# Fitting a nanobody to an M1 family aminopeptidase

The surface covered by the nanobody was mostly helical and rich in acidic side chains, with small nonpolar patches of alanine and valine between them and an arginine and a threonine-bearing loop alongside. It belonged to an M1 family aminopeptidase from Micrococcales, of which the sequence below may be a single domain.

Target sequence: MSPQRWADIWLNEGWATYAAHLWREHRGTTTAQAEFDAVMAVPADDEFWDVVVADPGAEHLFADAVYDRGAATLHALRTKIGDEAFFALAKQWVARHDDGTASTADFEALAEEVAGQDLGHFFDVWVRTPGKPTDW

Starting nanobody: QVQLVEYGGGSVQAGGYLRLSCVASGSSIRILLMGWYRQAPGKERELVASIISGGKTYYADSVKGRFTISRDNAKNTVYLQMNSLKPEDTAVYYCAAFPLGGGKELYWGQGTQVTVSS

Structure prediction before any mutation:
Amino acid sequence: MSPQRWADIWLNEGWATYAAHLWREHRGTTTAQAEFDAVMAVPADDEFWDVVVADPGAEHLFADAVYDRGAATLHALRTKIGDEAFFALAKQWVARHDDGTASTADFEALAEEVAGQDLGHFFDVWVRTPGKPTDW
Amino acid sequence: QVQLVEYGGGSVQAGGYLRLSCVASGSSIRILLMGWYRQAPGKERELVASIISGGKTYYADSVKGRFTISRDNAKNTVYLQMNSLKPEDTAVYYCAAFPLGGGKELYWGQGTQVTVSS
Repeated sequence: MSPQRWADIWLNEGWATYAAHLWREHRGTTTAQAEFDAVMAVPADDEFWDVVVADPGAEHLFADAVYDRGAATLHALRTKIGDEAFFALAKQWVARHDDGTASTADFEALAEEVAGQDLGHFFDVWVRTPGKPTDW
Repeated sequence: QVQLVEYGGGSVQAGGYLRLSCVASGSSIRILLMGWYRQAPGKERELVASIISGGKTYYADSVKGRFTISRDNAKNTVYLQMNSLKPEDTAVYYCAAFPLGGGKELYWGQGTQVTVSS
């Protein structure tokens, strides 16, 4: 897998993880918000937050952060742009990228298009910068 | 790798109280959230209460104001204080743990019976 493909693995693994959260919410096992809150309870000085999920490198390719920070990014996006825009985004993302070629930049552009707002700071903080997000 | 064991079940009259505990042992896998679930005969298993490592709690509407979940991180133990018990609280109570790490299965205890007689 090339370094460029590593930059985008969080998108697939984060969505798979978040889909599991949504499934558990649908079944009444827990809420997506509770699972998000649990990730955000990981202390800021924990190594979990050291991984830049859009640039994990070979040694962190399958780190918990690629999955769990990835899922938390999607939930944070849902709360920022609202459910209507978020699920429209999810639907359009699947439809536009059915051929399996997709990048973080492509997802960011689609999210901005669907939500009608600038999300550059949001994605910088969540997927391109180490550290626990505090403002997005 | 993580084992969960529930304690504190038993029989009590309506209006009474019980305190359940769930002791986690085993692997160094980090647990994000622990919760109590219950299953009455012929019913689906349902959430009762849950708590994250930071202490935030969540309750089913049917138990709010009567049940309290708490956690002792030093003992790897979660508690459920059940007050003002009703016959409809009769069920097997299960402890569950949600591990850090996408794709990992939830851990479940074997359950403890709670019986509330009128």

Residues are numbered sequentially along each chain, without an antibody numbering scheme. Every structure and binding outcome described here was computed, not measured.

In the starting model, the binder's CDR1 formed a salt bridge from R30 to target D46 and laid L32 and L33 against target A38 and A34, respectively. In CDR2, I52, K56 and Y58 gathered around target D37, while framework Y37 hydrogen-bonded to the backbone of target T29. CDR3 set F98 against target T30 and E35, and reached target D68 with L100, G101 and G102.

Each mutant was built from and compared with the best design so far, called the reference.

## 1. G54F and L106T

Once G54F and L106T were made, the predicted interaction with the target was severely undermined. Binder G54 had only grazed target A41, and binder L106 had brushed target R24 and T29. The mutant could not be placed reliably. Added bulk in CDR2, a shorter side chain in CDR3, or both may have been responsible.

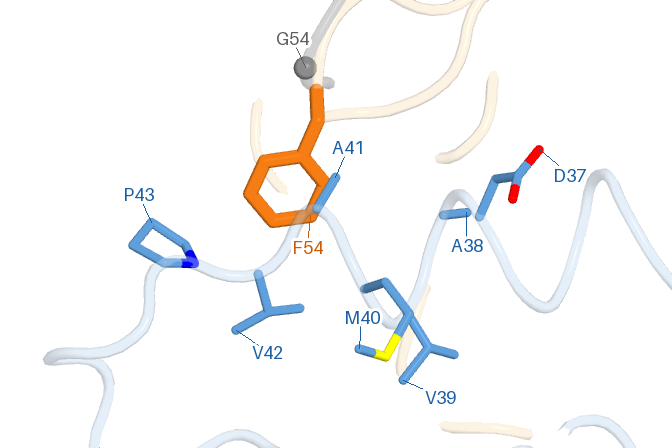
G54F laid onto the reference pose near target D37 to P43, with the old residue gray, the new side chain orange and target residues blue. Throughout, dashed lines are the polar contacts of just the one model drawn; the description keeps to bonds found in a majority of the models.

## 2. L33P and G54K

Swapping in L33P and G54K left the binder's modelled hold much looser. Binder L33 had rested on target A34 and binder G54 had skimmed target A41, but no dependable pose emerged afterward. Proline restricts the backbone and lysine needs far more room than glycine, so either could have disturbed the fit.

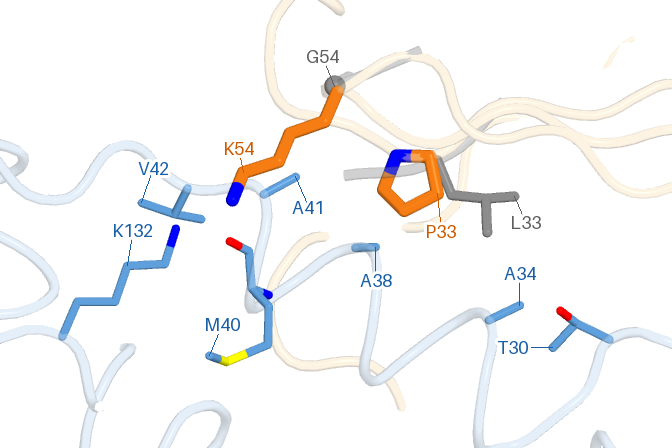
L33P and G54K laid onto the reference pose, near target T30, A34, A38 and A41.

## 3. L100N

Carrying L100N, the computed complex appeared more stable than the reference. This CDR3 leucine had lain against target F48, D64 and D68, whereas asparagine only brushed the aspartates. Elsewhere, binder L32 reached target V42, binder F98 reached target T29, and the backbone of binder K104 hydrogen-bonded to target R24, although binder L33 left target A34.

A polar side chain may have suited the acidic surroundings better and let the loops resettle. This mutant became the reference.

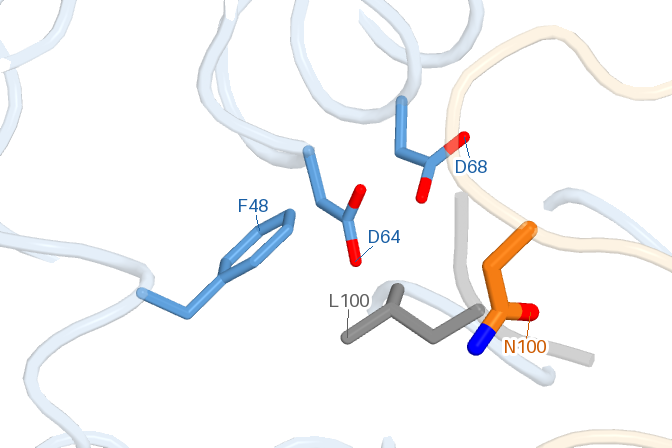
L100N beside target F48, D64 and D68.

## 4. L33I and G101A

The mutant with L33I and G101A was predicted to bind far worse. Binder I33 sat more firmly against target E35 and A38 than leucine had, but binder A101 lacked glycine's backbone hydrogen bond to target D68. Binder L32, F98 and K104 also lost their respective contacts with target V42, E35 and R24. Even a methyl group may have reshaped CDR3, though its effect could not be separated from that of L33I.

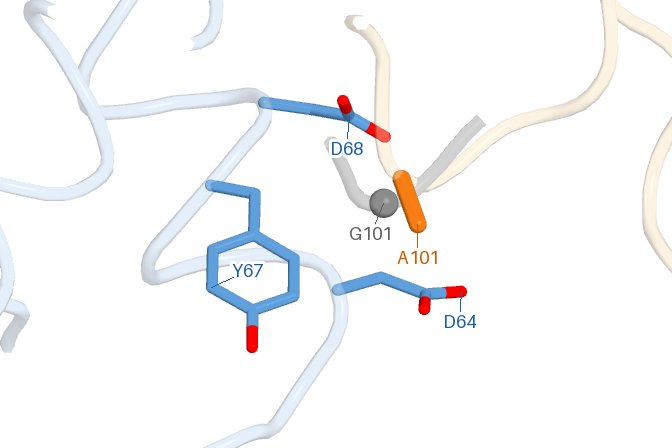
G101A beside target D64, Y67 and D68.

## 5. F98M and G101S

With F98M and G101S in place, the modelled interaction was greatly weakened. Binder F98 had spanned target R24, T29, T30 and E35, and the backbone of binder G101 had bonded to target D68. No trustworthy arrangement was found for the mutant, perhaps because it lacked the flat ring, the flexible glycine, or both.

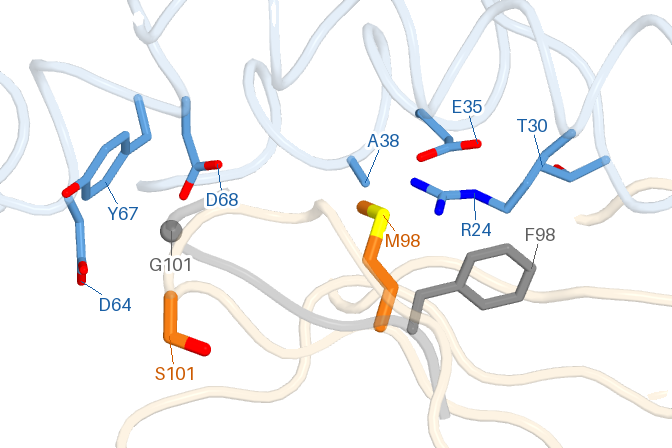
F98M and G101S with target R24, T30, E35 and D68.

## 6. Y58R

The Y58R swap loosened the binder's predicted hold. This CDR2 tyrosine had leaned on target A34 and hydrogen-bonded to target D37. Arginine kept the former contact and formed a salt bridge with the aspartate, while binder I52 gained contact with target A41. These contacts did not explain the decline, but they showed that pairing opposite charges need not improve a design.

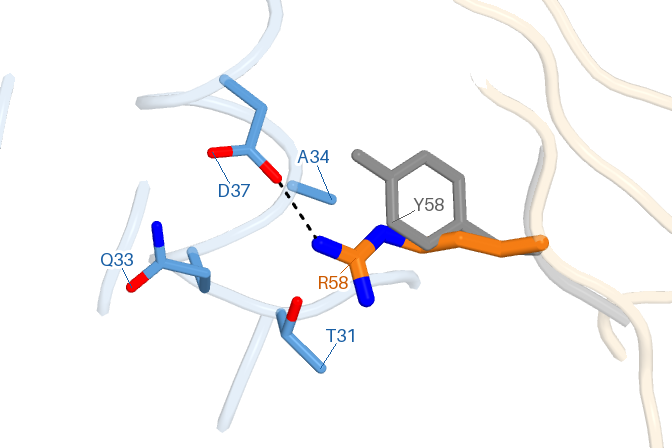
Y58R beside target T31, Q33, A34 and D37.

## 7. L32F and I52P

With L32F and I52P, the modelled complex looked far less stable than the reference. Binder L32 had nestled against target A38 and V42, and binder I52 against target D37 and A38. The mutant's position was too uncertain to assign contacts. The larger ring may have crowded this patch, or proline may have distorted CDR2.

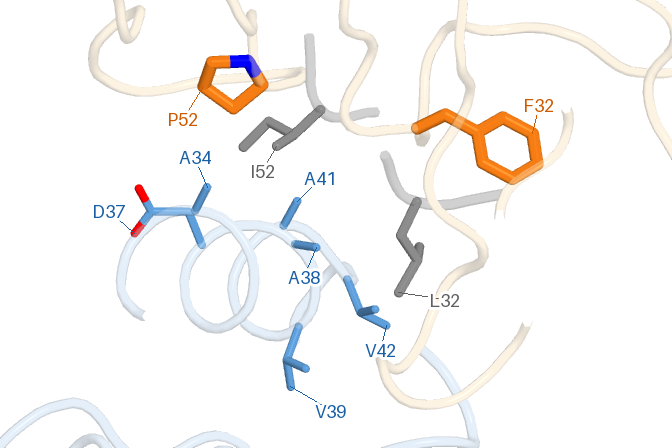
L32F and I52P near target D37, A38 and V42.

## 8. N100I and G102R

The mutant combining N100I and G102R was expected to bind worse. Binder I100 restored close contact with target F48, D64 and D68. Binder R102 lay against target F62 and Y67 and hydrogen-bonded to the latter, where glycine had made only glancing contact.

However, the backbone bond from binder K104 to target R24 disappeared. The result was consistent with a greasy side chain being unwelcome at binder position 100, although G102R may have contributed.

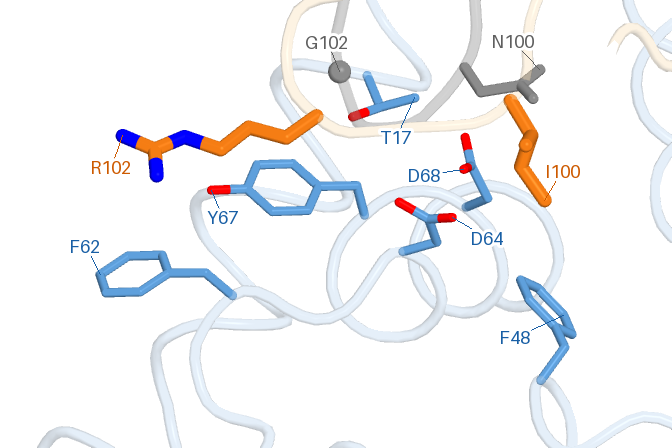
N100I and G102R with target F48, F62, D64, Y67 and D68.

## 9. F98D

Once F98D was introduced, the computed interaction was badly undermined. The binder lost the ring that had covered target R24, T29, T30 and E35, and no reliable pose remained. Aspartate was probably too short to fill that space, and its charge may have been repelled by target E35.

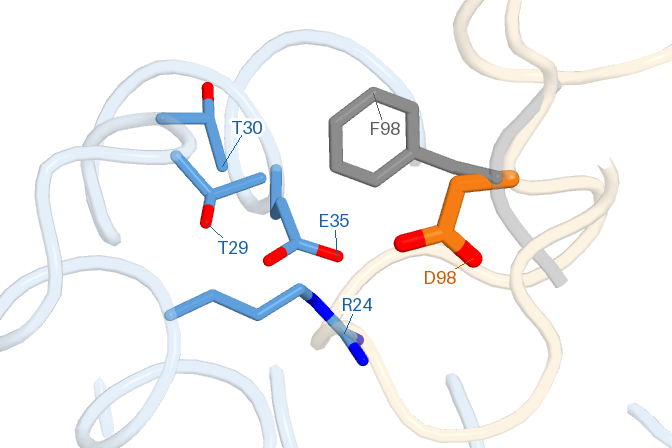
F98D laid onto the reference pose, among target R24, T29, T30 and E35.

## 10. G54H and G101Q

Together, G54H and G101Q made the predicted hold much looser. Where glycine had hardly reached the target, binder H54 met target A41 and P43 and hydrogen-bonded to the alanine's backbone. Binder Q101 kept the backbone bond to target D68, rested on target Y67, and bonded to target D64 and the backbone of target F62.

Neighboring CDR3 glycines also gained hydrogen bonds, and binder I52 shifted from target D37 to A41. This richer set of contacts left the outcome unexplained.

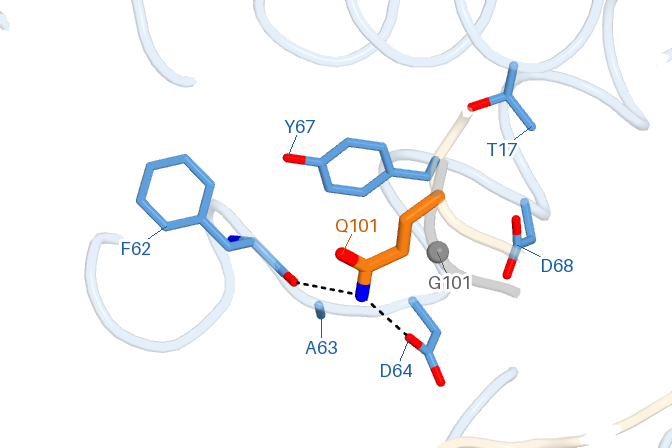
G101Q beside target F62, D64, Y67 and D68.

## 11. F98Y

Carrying F98Y, the predicted complex appeared far less stable than the reference. Binder Y98 kept phenylalanine's contacts with target R24, T29, T30 and E35 and added a hydrogen bond to the backbone of target T29. Nothing in those contacts accounted for so large a loss. One possibility is that stripping water from the hydroxyl cost more than the new bond repaid.

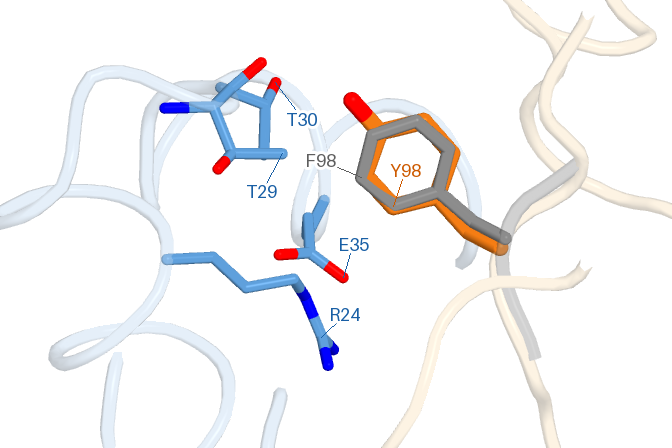
F98Y among target R24, T29, T30 and E35.

## 12. G55V and F98K

The mutant bearing G55V and F98K was computed to bind far worse. Binder position 55, in CDR2, had no consistent target contact before or after. The nanobody adopted a different pose, in which its K98 left the site around target T29 and E35 and formed a salt bridge with target D68. Losing the ring plausibly released the original pose, though valine could also have altered CDR2.

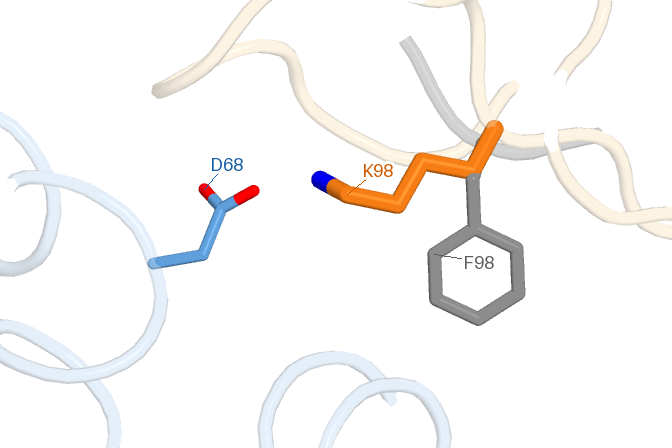
F98K and target D68, with the old binder laid onto the new pose.

## 13. P99E and G101W

After P99E and G101W were made, the predicted interaction was sharply weakened. Binder P99 had lightly touched target R24, and binder G101 had bonded to target D68 through its backbone. The mutant found no convincing placement. Glutamate brought negative charge toward an acidic surface and tryptophan added great bulk, either of which could have disrupted CDR3.

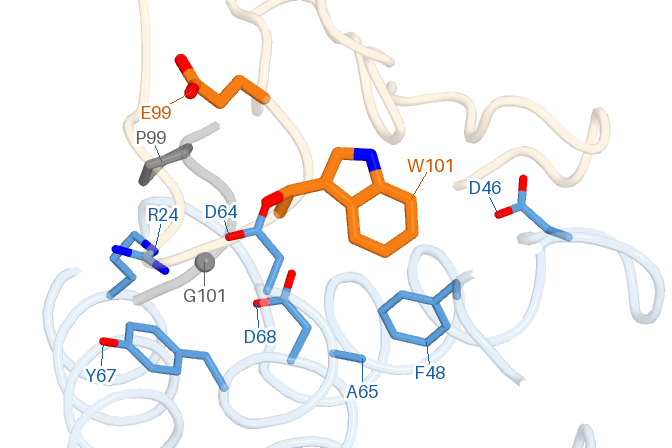
P99E and G101W near target R24, D64, Y67 and D68.

## 14. L106K

The effect of L106K was a much looser modelled hold. In the reference, this CDR3 leucine lay against target R24, but the mutant could not be positioned with any certainty. Leucine can cover the hydrocarbon part of an arginine, whereas lysine may have been repelled by the like charge.

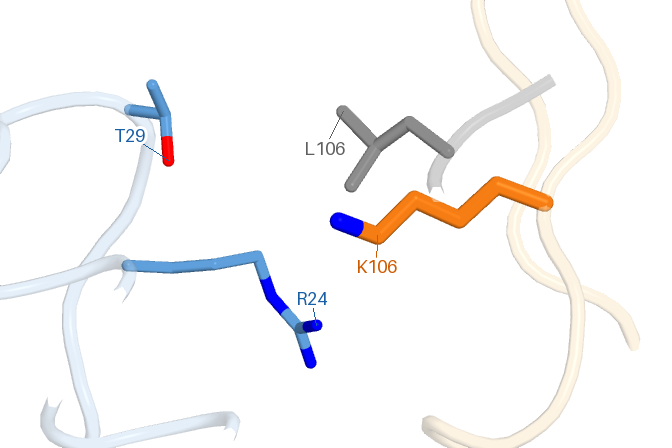
L106K beside target R24 and T29.

## 15. I52T and G54A

With I52T and G54A, the computed complex looked more stable than the reference. Binder T52 retained isoleucine's contacts with target D37 and A38, and binder A54 settled onto target A41, which glycine had only grazed. Binder K56 also gained close contact with its salt-bridge partner, target D37.

Threonine may have suited the neighboring aspartate while alanine filled a small gap, but neither swap was tested alone. Both joined L100N in the new reference.

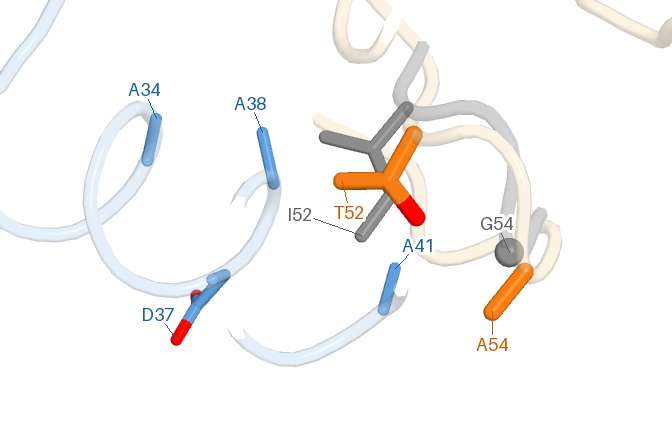
I52T and G54A with target A34, D37, A38 and A41.

## 16. Y58G and G102S

The mutant with Y58G and G102S was predicted to bind far worse. Binder Y58 had engaged target A34 and D37, while binder G102 had skimmed target T17, Y67 and D68. No credible pose was obtained. Removing the tyrosine side chain was a plausible cause, although serine may also have constrained CDR3.

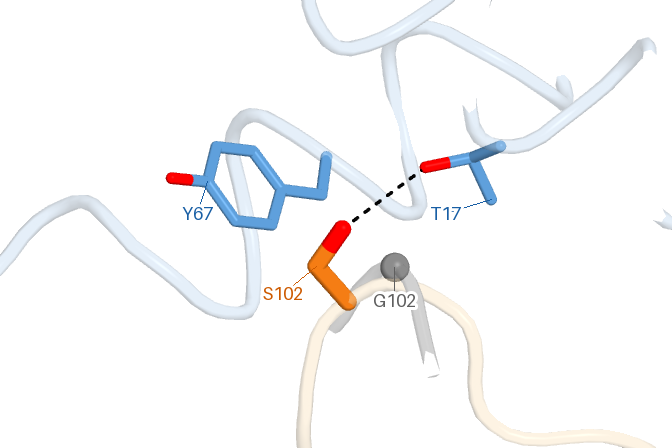
G102S beside target T17 and Y67.

## The final design

The best design overall was mutant 15, carrying I52T, G54A and L100N. It was predicted to bind better than the starting nanobody, and its interface was modelled with confidence.

Final sequence: QVQLVEYGGGSVQAGGYLRLSCVASGSSIRILLMGWYRQAPGKERELVASITSAGKTYYADSVKGRFTISRDNAKNTVYLQMNSLKPEDTAVYYCAAFPNGGGKELYWGQGTQVTVSS

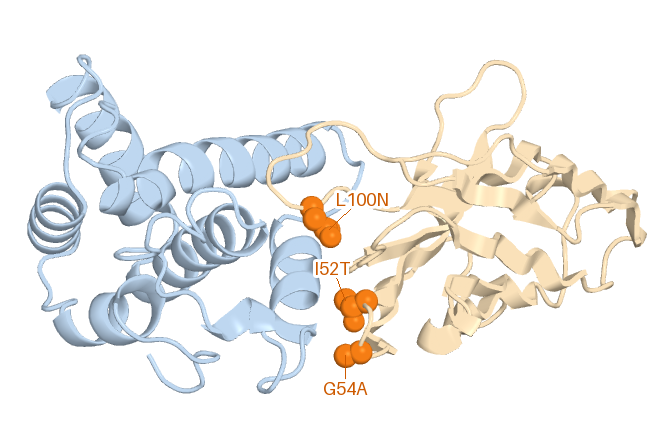
The whole final complex, with the target pale blue, the binder pale orange and the side chains from I52T, G54A and L100N as orange spheres.

## What this target wants from a binder

In CDR3, the predictions favored phenylalanine at binder position 98, against target R24, T29, T30 and E35, where even tyrosine fared badly. They also favored leucine over lysine at 106, beside target R24, and polar asparagine over leucine at 100, near the target's aspartates. Backbone hydrogen bonds ran from binder G101 to target D68 and from binder K104 to target R24. Every mutant that replaced G101 fared far worse, although each carried a second swap.

In CDR2, the favored combination was threonine at binder position 52 with a small alanine at 54, facing target D37, A38 and A41. Tyrosine was preferred to arginine at 58. The binder also retained salt bridges from R30 and K56 to target D46 and D37, nonpolar contact from L32 to target A38, V39 and V42, and contacts from L33 to target E35 and from Y37 to target T29, though none of these was tested in isolation.

The predictions argued against charge at binder position 98 and positive charge at 106. Less conclusively, because the swaps came in pairs, they argued against bulk at 54 and proline at 33 or 52. Extra hydrogen bonds and salt bridges were a poor guide to predicted binding on this surface, where the gains came from modest changes in size and polarity around preserved anchors.